An antibody approaching this site has to cover a patch of hydrophobic side chains while accommodating the acidic groups scattered around it. Burying the first is generally rewarding, but burying the second without a polar partner is costly. The target is a septum formation-related domain-containing protein from Actinomycetes, and the binder is an antibody Fv. All structures and binding effects described here are predicted by computation, and none has been measured in a laboratory.

Target sequence: MSDGETNESAVVPCSEPHGYEVYHEFELADGEFPGSEAIQEEVLDKCVPEFGTFVGLAYEESSLDLTWYEPTQESWDSGNDRLVQCLVLDPAGDVEGSLEGAAR

Starting design: VH: EVQLLESGGGLVQPGGSLRLSCAASGFPIILFAMSWVRQAPGKGLEWVSAIDSKGGSTYYADSVKGRFTISRDNSKNTLYLQMNSLRAEDTAVYYCVKNLFFGTPIHFGFLDSWGRGTTVTVSS VL: QSVLTQPPSVSEAPGQRVTIACSGSSSNIGGDYVSWYQQLPGKAPTLLIYYNNERSSGVSDRFSGSKSGTSASLAISGLQSEDEADYYCAAGDKILNRAVFGGGTKVTVL

Structure prediction before any mutation:
């Protein structure tokens, strides 16, 4: 797996993600691969506020949840991958259409 | 800074009930899946139960299914384990544990912050 | 009894390297990431390694993890007396739909 983020997920392998929608993206700073804990801090800073804008309710008030796609060590080194994609999902199951403005 | 403080353990007879509480500080628990892990005296770690961050899904080890109920009160920043129909085999230290990564879906095997544990003894 | 198999104990002299094996199956280690935990005597466990080989924040680079097939390994280099503890591997299990642990390995520094 060489170029990374489109073929790799940071989600828990025991439950398959369904009905994800990208609502925000950002790039990590160049340098050494920061590791998944550090990437999570960036997600808290950049994905969580944008969730509120996109959904119409703050993350903490919403019944919806989020996850993200992030670079792997391999895609970082060989693919120059710096992209983080913020994803919104409904934990109750797949949805049809966008969750933009769902306000729930 | 992350702290998890379990309470509610004690001595109980077989067939009895206990409710464990885990008060979290330093983070809002709504961000994370939470788990209970237990350790019988002189034994290894045994995963007991988990609940996702939004509370929509709960998971249990076969040994406790139907007898234990995990729940959370995000407004009180507190995780609970209701334990009914207790058996001698349930004797253990019970740890409240935070998942490393926030959000859903739950990642069962990534447990970064552990409480000090609370002791449950089931004995006649 | 544990789903994942570890040796019950390993010993080595200070400054040396010790490795701890963890064996599982395709439903757990073979299809999921491995984590490792240290439990000092009388204390709660703490996370050392996640994603097979990533160290948790604050963990010394003397600790390293690896995974091959359905097996994983934790290595401790430059062994020190404060490393005396029980060490557990863990993974998610797709069939059991839960976390599974190894039985634990006691490390003794001679």
């Amino acid at each position: 797996m060489s170029d990374g983020e489109t073929n790799e997920s940071a989600v828990v392998p025991c439950s398959e993600p369904h009905g994800y929608e990208v609502y925000h993206e950002f790039e990590l700073a160049d340098g050494e691969f920061p590791g998944s804990e550090a990437i999570q801090e960036e997600v808290l800073d950049k994905c969580v506020p944008e969730f509120g804008t996109f959904v119409g309710l703050a993350y903490e008030e919403s019944s919806l949840d989020l996850t993200w796609y992030e670079p792997t060590q391999e895609s970082w080194d060989s693919g120059n991958d710096r992209l983080v994609q913020c994803l919104v999902l409904d934990p109750a199951g797949d949805v049809e259409g966008s969750l933009e403005g769902a306000a729930r | 800074e992350v702290q998890l403080l379990e309470s509610g353990g004690g001595l109980v007879q077989p067939g009895g009930s206990l409710r464990l509480s885990c008060a979290a500080s330093g983070f809002p628990i709504i961000l994370f899946a939470m788990s209970w892990v237990r350790q019988a005296p002189g034994k290894g770690l045994e995963w007991v139960s988990a609940i996702d961050s939004k509370g929509g899904s709960t998971y249990y080890a076969d040994s406790v299914k139907g007898r234990f109920t995990i729940s959370r009160d995000n407004s009180k920043n507190t995780l609970y384990l209701q334990m009914n129909s207790l058996r001698a085999e349930d004797t253990a230290v019970y740890y409240c544990v935070k998942n490393l990564f926030f959000g859903t879906p739950i990642h069962f095997g990534f447990l970064d912050s552990w409480g000090r544990g609370t002791t449950v003894t089931v004995s006649s | 009894q544990s789903v994942l198999t570890q040796p019950p104990s390993v010993s080595e002299a200070p400054g040396q390297r010790v490795t701890i094996a963890c064996s599982g199956s395709s439903s757990n280690i073979g299809g999921d990431y491995v984590s490792w935990y240290q439990q000092l005597p009388g204390k709660a466990p703490t996370l050392l390694i996640y994603y097979n080989n990533e160290r948790s924040s604050g963990v010394s680079d003397r600790f390293s993890g690896s995974k091959s097939g359905t097996s994983a390994s934790l290595a401790i280099s430059g062994l020190q007396s404060e490393d005396e503890a029980d060490y557990y591997c863990a993974a998610g299990d797709k069939i059991l739909n839960r976390a599974v642990f190894g039985g634990g390995t006691k490390v003794t520094v001679l």

Numbering runs sequentially along each chain. Antibody residues carry a VH or VL label, and the residues they contact belong to the target.

At the start, CDR-H3 reaches between the target's helix bearing Q40 and L44 and its strand running from D65 to W68. CDR-H1 and CDR-H2 lie near the target's Y59, E60 and D65, while VL meets S36 and E37. Each variant is compared with the working design, the best one so far.

## Variant 1: VH P105I

Replacing VH P105 with isoleucine in CDR-H3 is computed to be neutral. The proline rests against the target's V11, whereas the isoleucine only grazes D65, and the antibody settles into a different position. The new side chain seems to find no hydrophobic partner here. The starting sequence remains the working design.

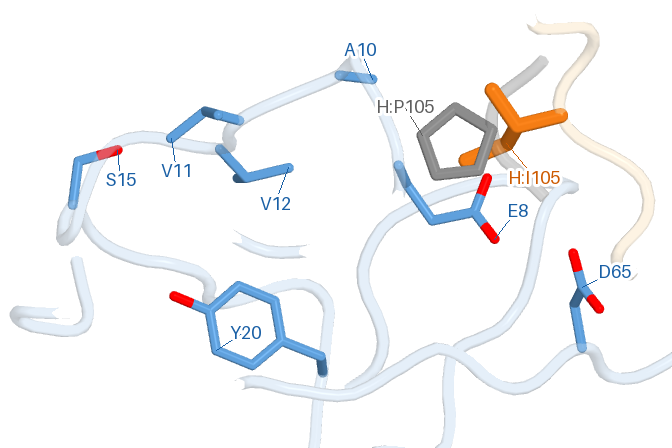
VH P105I near the target's V11, Y20 and D65, with the old side chain in gray, the new one in orange and target residues in blue. The close-ups each come from a single predicted structure, whose polar contacts are dashed; the description keeps to bonds found in a majority of the models.

## Variant 2: VH S53N

In CDR-H2, VH S53N makes essentially no computed difference. Serine hydrogen-bonds to the target's D65, and the longer asparagine reaches both D65 and Y59. However, the binding geometry changes and VH T104 stops packing against D65, which may cancel the gain. The serine stays.

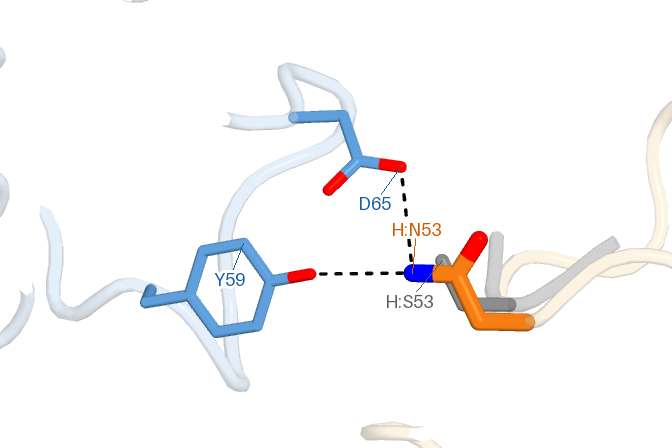
VH S53N with the target's Y59 and D65.

## Variant 3: VH F102Y

VH F102Y, in CDR-H3, is computed to be unfavorable. The phenylalanine nestles among the target's Q40, V43, L44, V48, L66 and W68, and its backbone hydrogen-bonds to Q40. Tyrosine retains only the contacts with L66 and W68. The antibody moves, and VH T104 again loses its packing against D65.

The added hydroxyl is probably hard to accommodate in this largely nonpolar pocket, since it needs both room and a hydrogen-bond partner. The replacement is dropped.

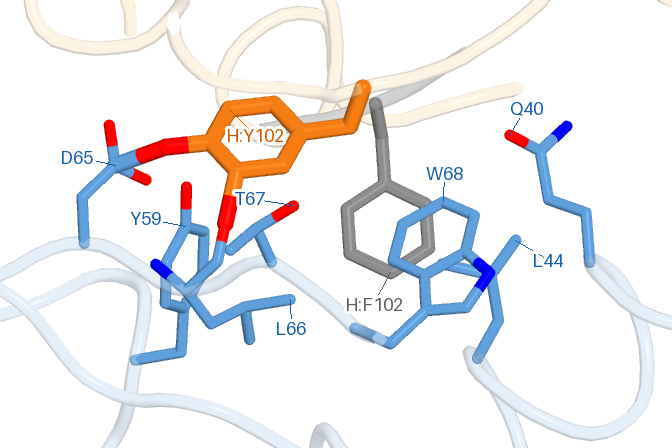
VH F102Y with target residues including Q40, L44, L66 and W68.

## Variant 4: VH L31R

The CDR-H1 replacement VH L31R is computed to be favorable. Leucine leans on the target's Y59, while arginine forms a salt bridge with neighboring E60 as the antibody repositions. A long, positively charged side chain suits this acidic spot, and the charge pairing is a likely source of the gain. VH R31 joins the working design.

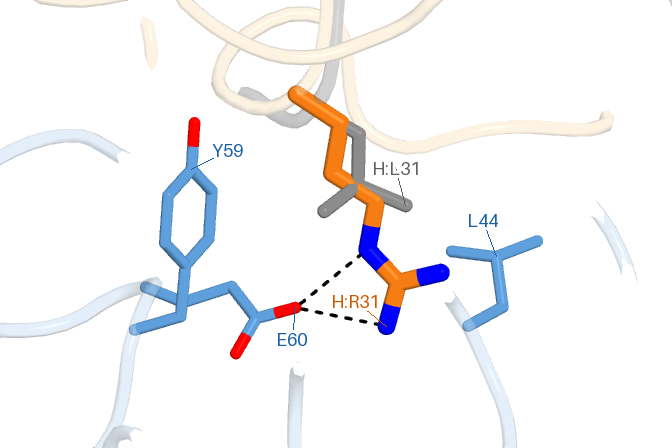
VH L31R with the target's L44, Y59 and E60.

## Variant 5: VH F102L and T104A

Made together in CDR-H3, VH F102L and VH T104A are computed to be favorable. The leucine keeps the backbone hydrogen bond to the target's Q40 and still touches Q40, L44, L66 and W68, though it no longer reaches V43 or V48.

At VH position 104, threonine hydrogen-bonds to the target's D65 through both side chain and backbone. Alanine trades those bonds for packing against D65 and a backbone hydrogen bond to T67. It preserves the contact with L89 and the backbone-to-backbone bond with L66. Elsewhere, VH R31 gains a contact with L44.

Two smaller side chains may let the loop sit more comfortably against the target's strand, but neither replacement can be credited alone. Both are carried forward.

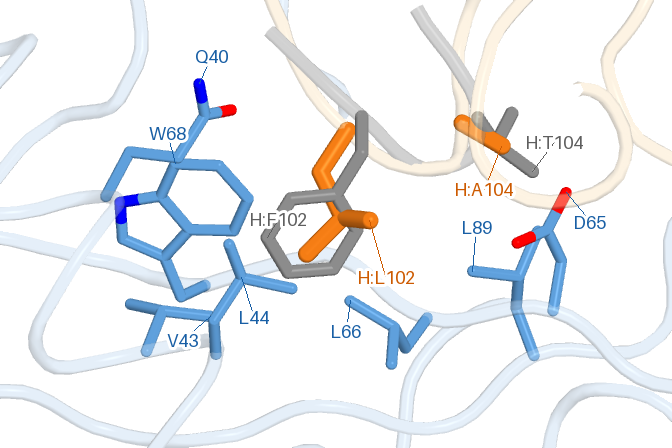
VH F102L and T104A with the target's Q40, V43, L44, D65, L66, W68 and L89.

## Variant 6: VH F101R

Arginine in place of VH F101 is computed to be strongly unfavorable. The phenylalanine lies against the target's S36 and W68, but the arginine ends up hydrogen-bonding to the backbone of S62 in a rearranged complex. VH R31 and VH L102 both lose the target's L44, and VH L100 loses its packing against E37.

The aromatic ring appears to help seat the whole loop, a job that a flexible, charged side chain does poorly even on an acidic target. VH F101 is retained.

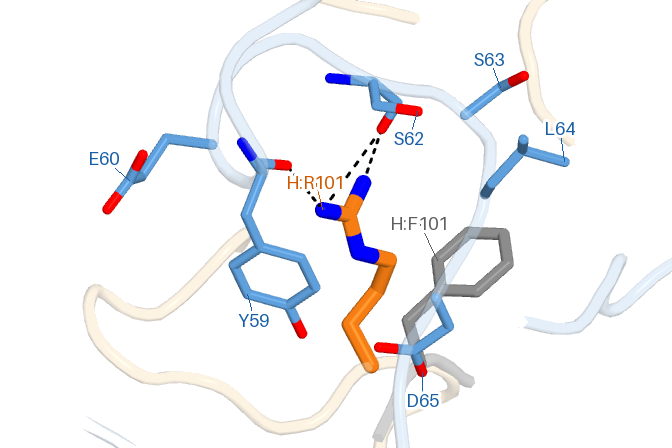
VH F101R near the target's Y59, E60, S62 and D65, with the old binder superimposed on the new pose.

## Variant 7: VH F32E

For VH F32E in CDR-H1, the computed effect is very unfavorable. The phenylalanine makes only glancing contact with the target's Q40, yet with glutamate the complex cannot be modelled reliably. So small a contact does not explain the result. The ring may support the antibody's own loops, or the acidic surface may repel the new charge. The working design is unchanged.

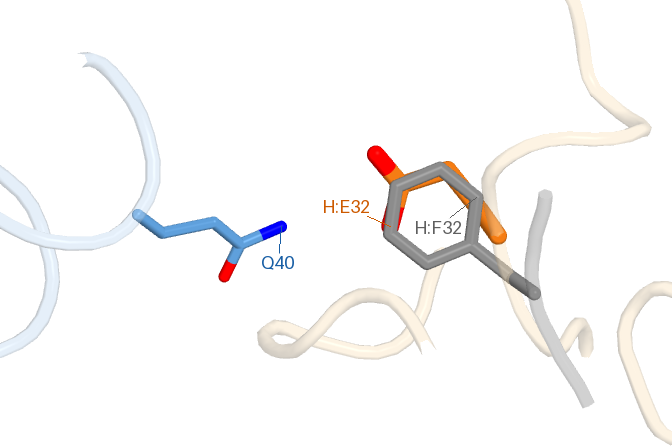
VH F32E with the target's Q40.

## Variant 8: VH L100N

VH L100N, back in CDR-H3, is also computed to be highly unfavorable. Leucine sits against the target's E37 while its backbone hydrogen-bonds to Q40. The asparagine variant yields no trustworthy binding arrangement, so its contacts are unknown. Asparagine is similar in size but polar, which suggests that nonpolar packing matters here. Leucine is kept.

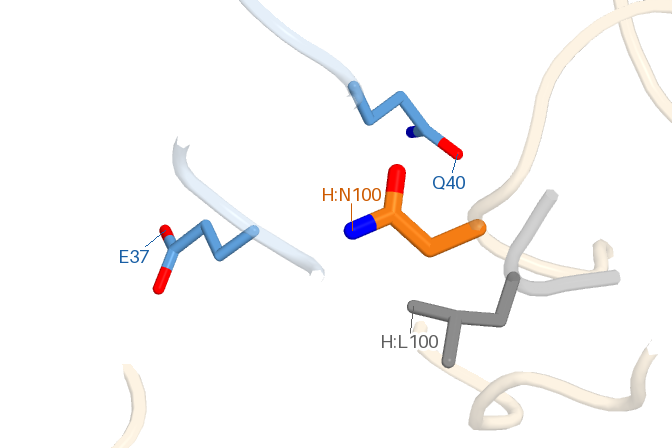
VH L100N with the target's E37 and Q40.

## Variant 9: VL S57L

In CDR-L2, VL S57L is computed to have little effect. The serine's backbone hydrogen-bonds to the target's E37, whereas leucine merely brushes that residue. The bond seems dispensable, and the extra bulk finds little to cover. The replacement is not adopted.

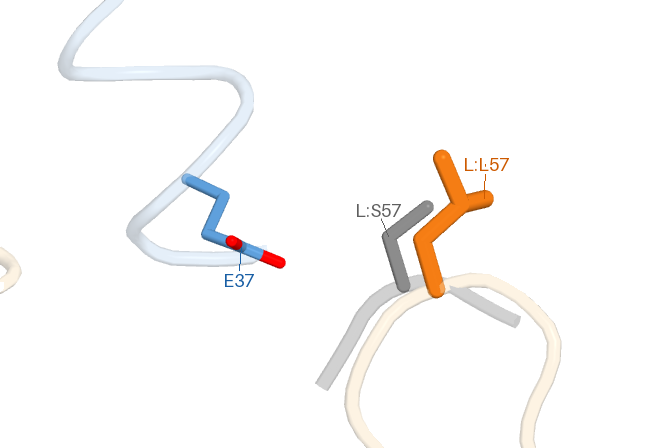
VL S57L with the target's E37.

## Variant 10: VH P105I

Tried on the current working design, VH P105I is computed to be strongly favorable. The proline now makes only marginal contact with the target's Y20 and T67. Isoleucine packs directly against T67, although VH A104 gives up its backbone hydrogen bond to that residue.

The same replacement was neutral in the starting design. Since then, VH L31R, F102L and T104A have entered, and position 105 faces different neighbors. Those changes probably place the branched side chain where it can make useful contact, and removing proline's backbone constraint may also help. VH I105 is carried forward.

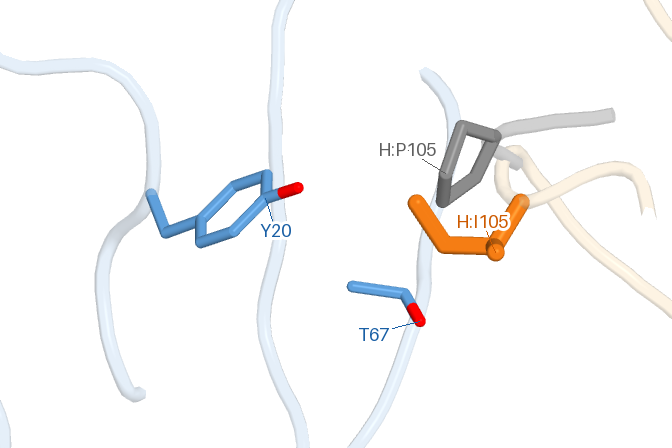
VH P105I with the target's Y20 and T67.

## Variant 11: VH P28L

VH P28L, in CDR-H1, comes out as neutral in the computation. Proline and leucine both rest against the target's E60, so the larger side chain apparently adds nothing useful. Proline remains in the working design.

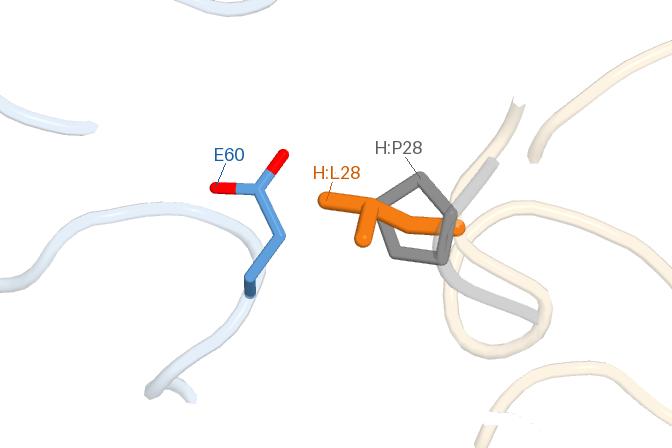
VH P28L with the target's E60.

## Variant 12: VH I30A

Shortening VH I30 to alanine is computed to be unfavorable. Both side chains touch the target's E60, so a change of partner cannot account for the difference. A lone methyl group presumably covers less surface or gives CDR-H1 less support. The isoleucine stays.

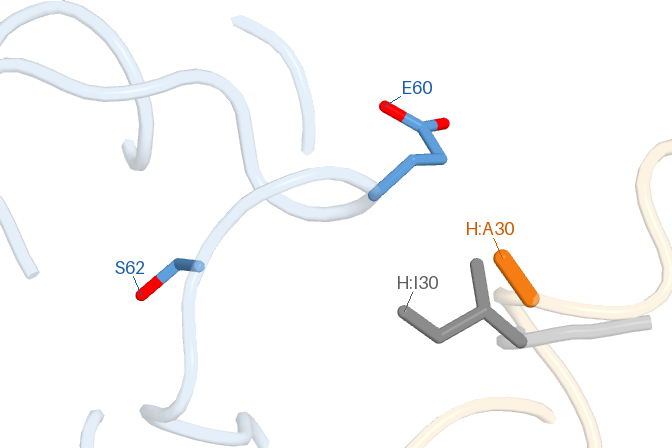
VH I30A with the target's E60 and S62.

## Variant 13: VH L100F

The computed outcome of VH L100F is strongly unfavorable. Like leucine, phenylalanine contacts the target's E37 and keeps the backbone hydrogen bond to Q40. Next door, however, VH F101 loses its contacts with S36 and Q40, suggesting that the larger ring disturbs its neighbor.

Together with the asparagine variant, this points to a position that needs both nonpolar character and a particular shape. VH L100 is retained.

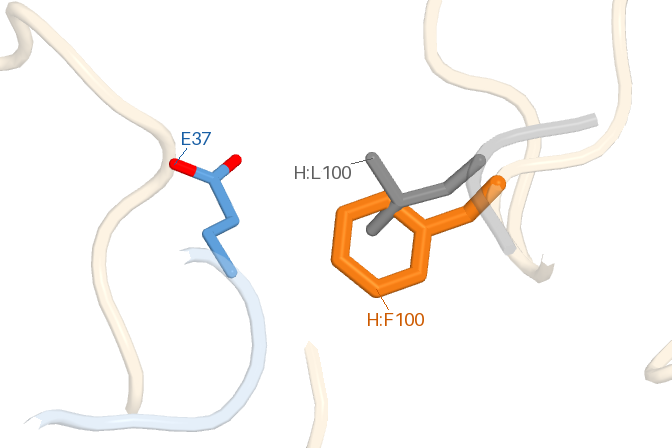
VH L100F with the target's E37.

## Variant 14: VL S56T

VL S56T in CDR-L2 is computed to be about neutral. Serine hydrogen-bonds to the target's E37, but threonine hardly reaches it, and VH L100 and VL Y50 also stop packing against E37. These losses have little predicted cost, so the exact arrangement around this glutamate may be forgiving. The working design keeps serine.

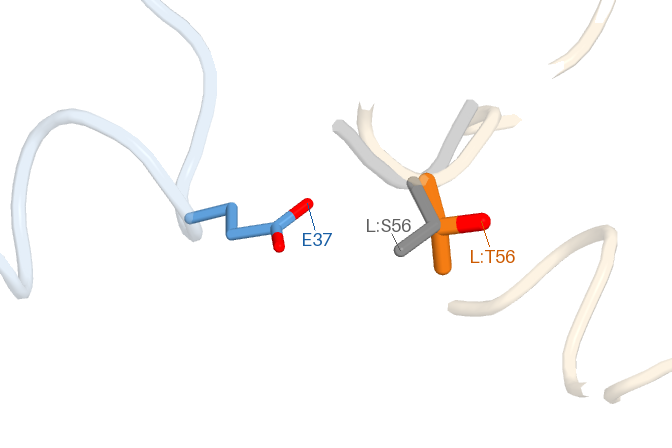
VL S56T with the target's E37.

## Variant 15: VH R31E and G103S

The combination of VH R31E and VH G103S is computed to be severely unfavorable. Beforehand, the arginine lies against the target's L44 and Y59 and pairs with E60, while the glycine skims Y59, D65 and L66. Afterward, no dependable model of the complex emerges.

Glutamate would put a negative charge beside the target's E60, and serine might crowd CDR-H3 or restrict its backbone. Either or both could be responsible, and neither is kept.

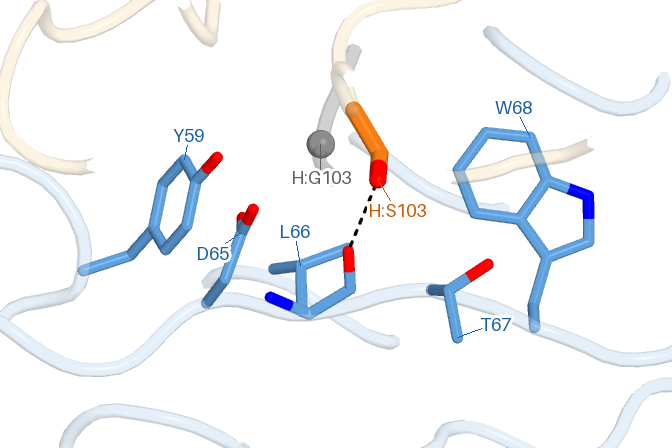
VH G103S with the target's Y59, D65, L66, T67 and W68.

## The final design

The best design overall is variant 10, which carries VH L31R, F102L, T104A and P105I with VL unchanged. Its interface is modelled with confidence, and it is computed to be far more favorable than the start.

Final design: VH: EVQLLESGGGLVQPGGSLRLSCAASGFPIIRFAMSWVRQAPGKGLEWVSAIDSKGGSTYYADSVKGRFTISRDNSKNTLYLQMNSLRAEDTAVYYCVKNLFLGAIIHFGFLDSWGRGTTVTVSS VL: QSVLTQPPSVSEAPGQRVTIACSGSSSNIGGDYVSWYQQLPGKAPTLLIYYNNERSSGVSDRFSGSKSGTSASLAISGLQSEDEADYYCAAGDKILNRAVFGGGTKVTVL

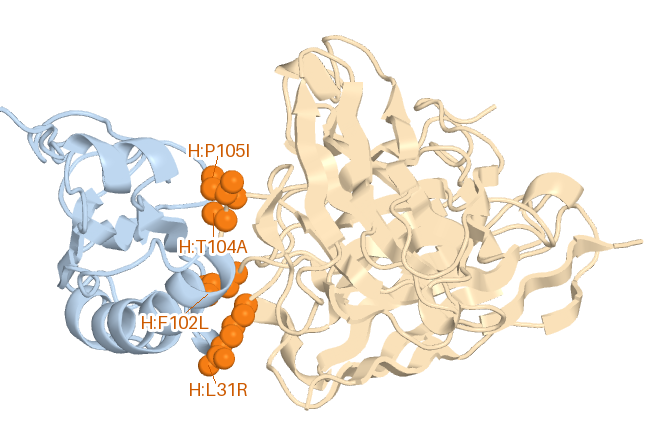
The whole final complex, with the target in pale blue, the antibody in pale orange and side chains that differ from the start as orange spheres.

## What this target wants

The predictions favor a nonpolar CDR-H3 of well-matched shape. That means leucine at VH 100, phenylalanine at VH 101 against the target's W68, and a hydrophobic side chain at VH 102 between L44 and L66. Leucine at VH 102 works together with alanine at VH 104, whose backbone pairs with the target's L66. In that setting, with VH R31 also present, isoleucine at VH 105 is strongly favored against T67.

Around this core, the predictions favor arginine at VH 31 for the target's E60, isoleucine over alanine at VH 30, and keeping VH F32. VH S53 and K54 supply hydrogen bonds around the target's Y59 to D65 stretch, though the lysine is never varied. VL holds S36 and E37, and the replacements tried at VL 56 and 57 change little.

The predictions argue against asparagine or phenylalanine at VH 100, arginine at VH 101, tyrosine at VH 102, glutamate at VH 32, and VH R31E combined with G103S. Positive charge appears useful where it meets a specific carboxylate, while the center of the site calls for close nonpolar packing.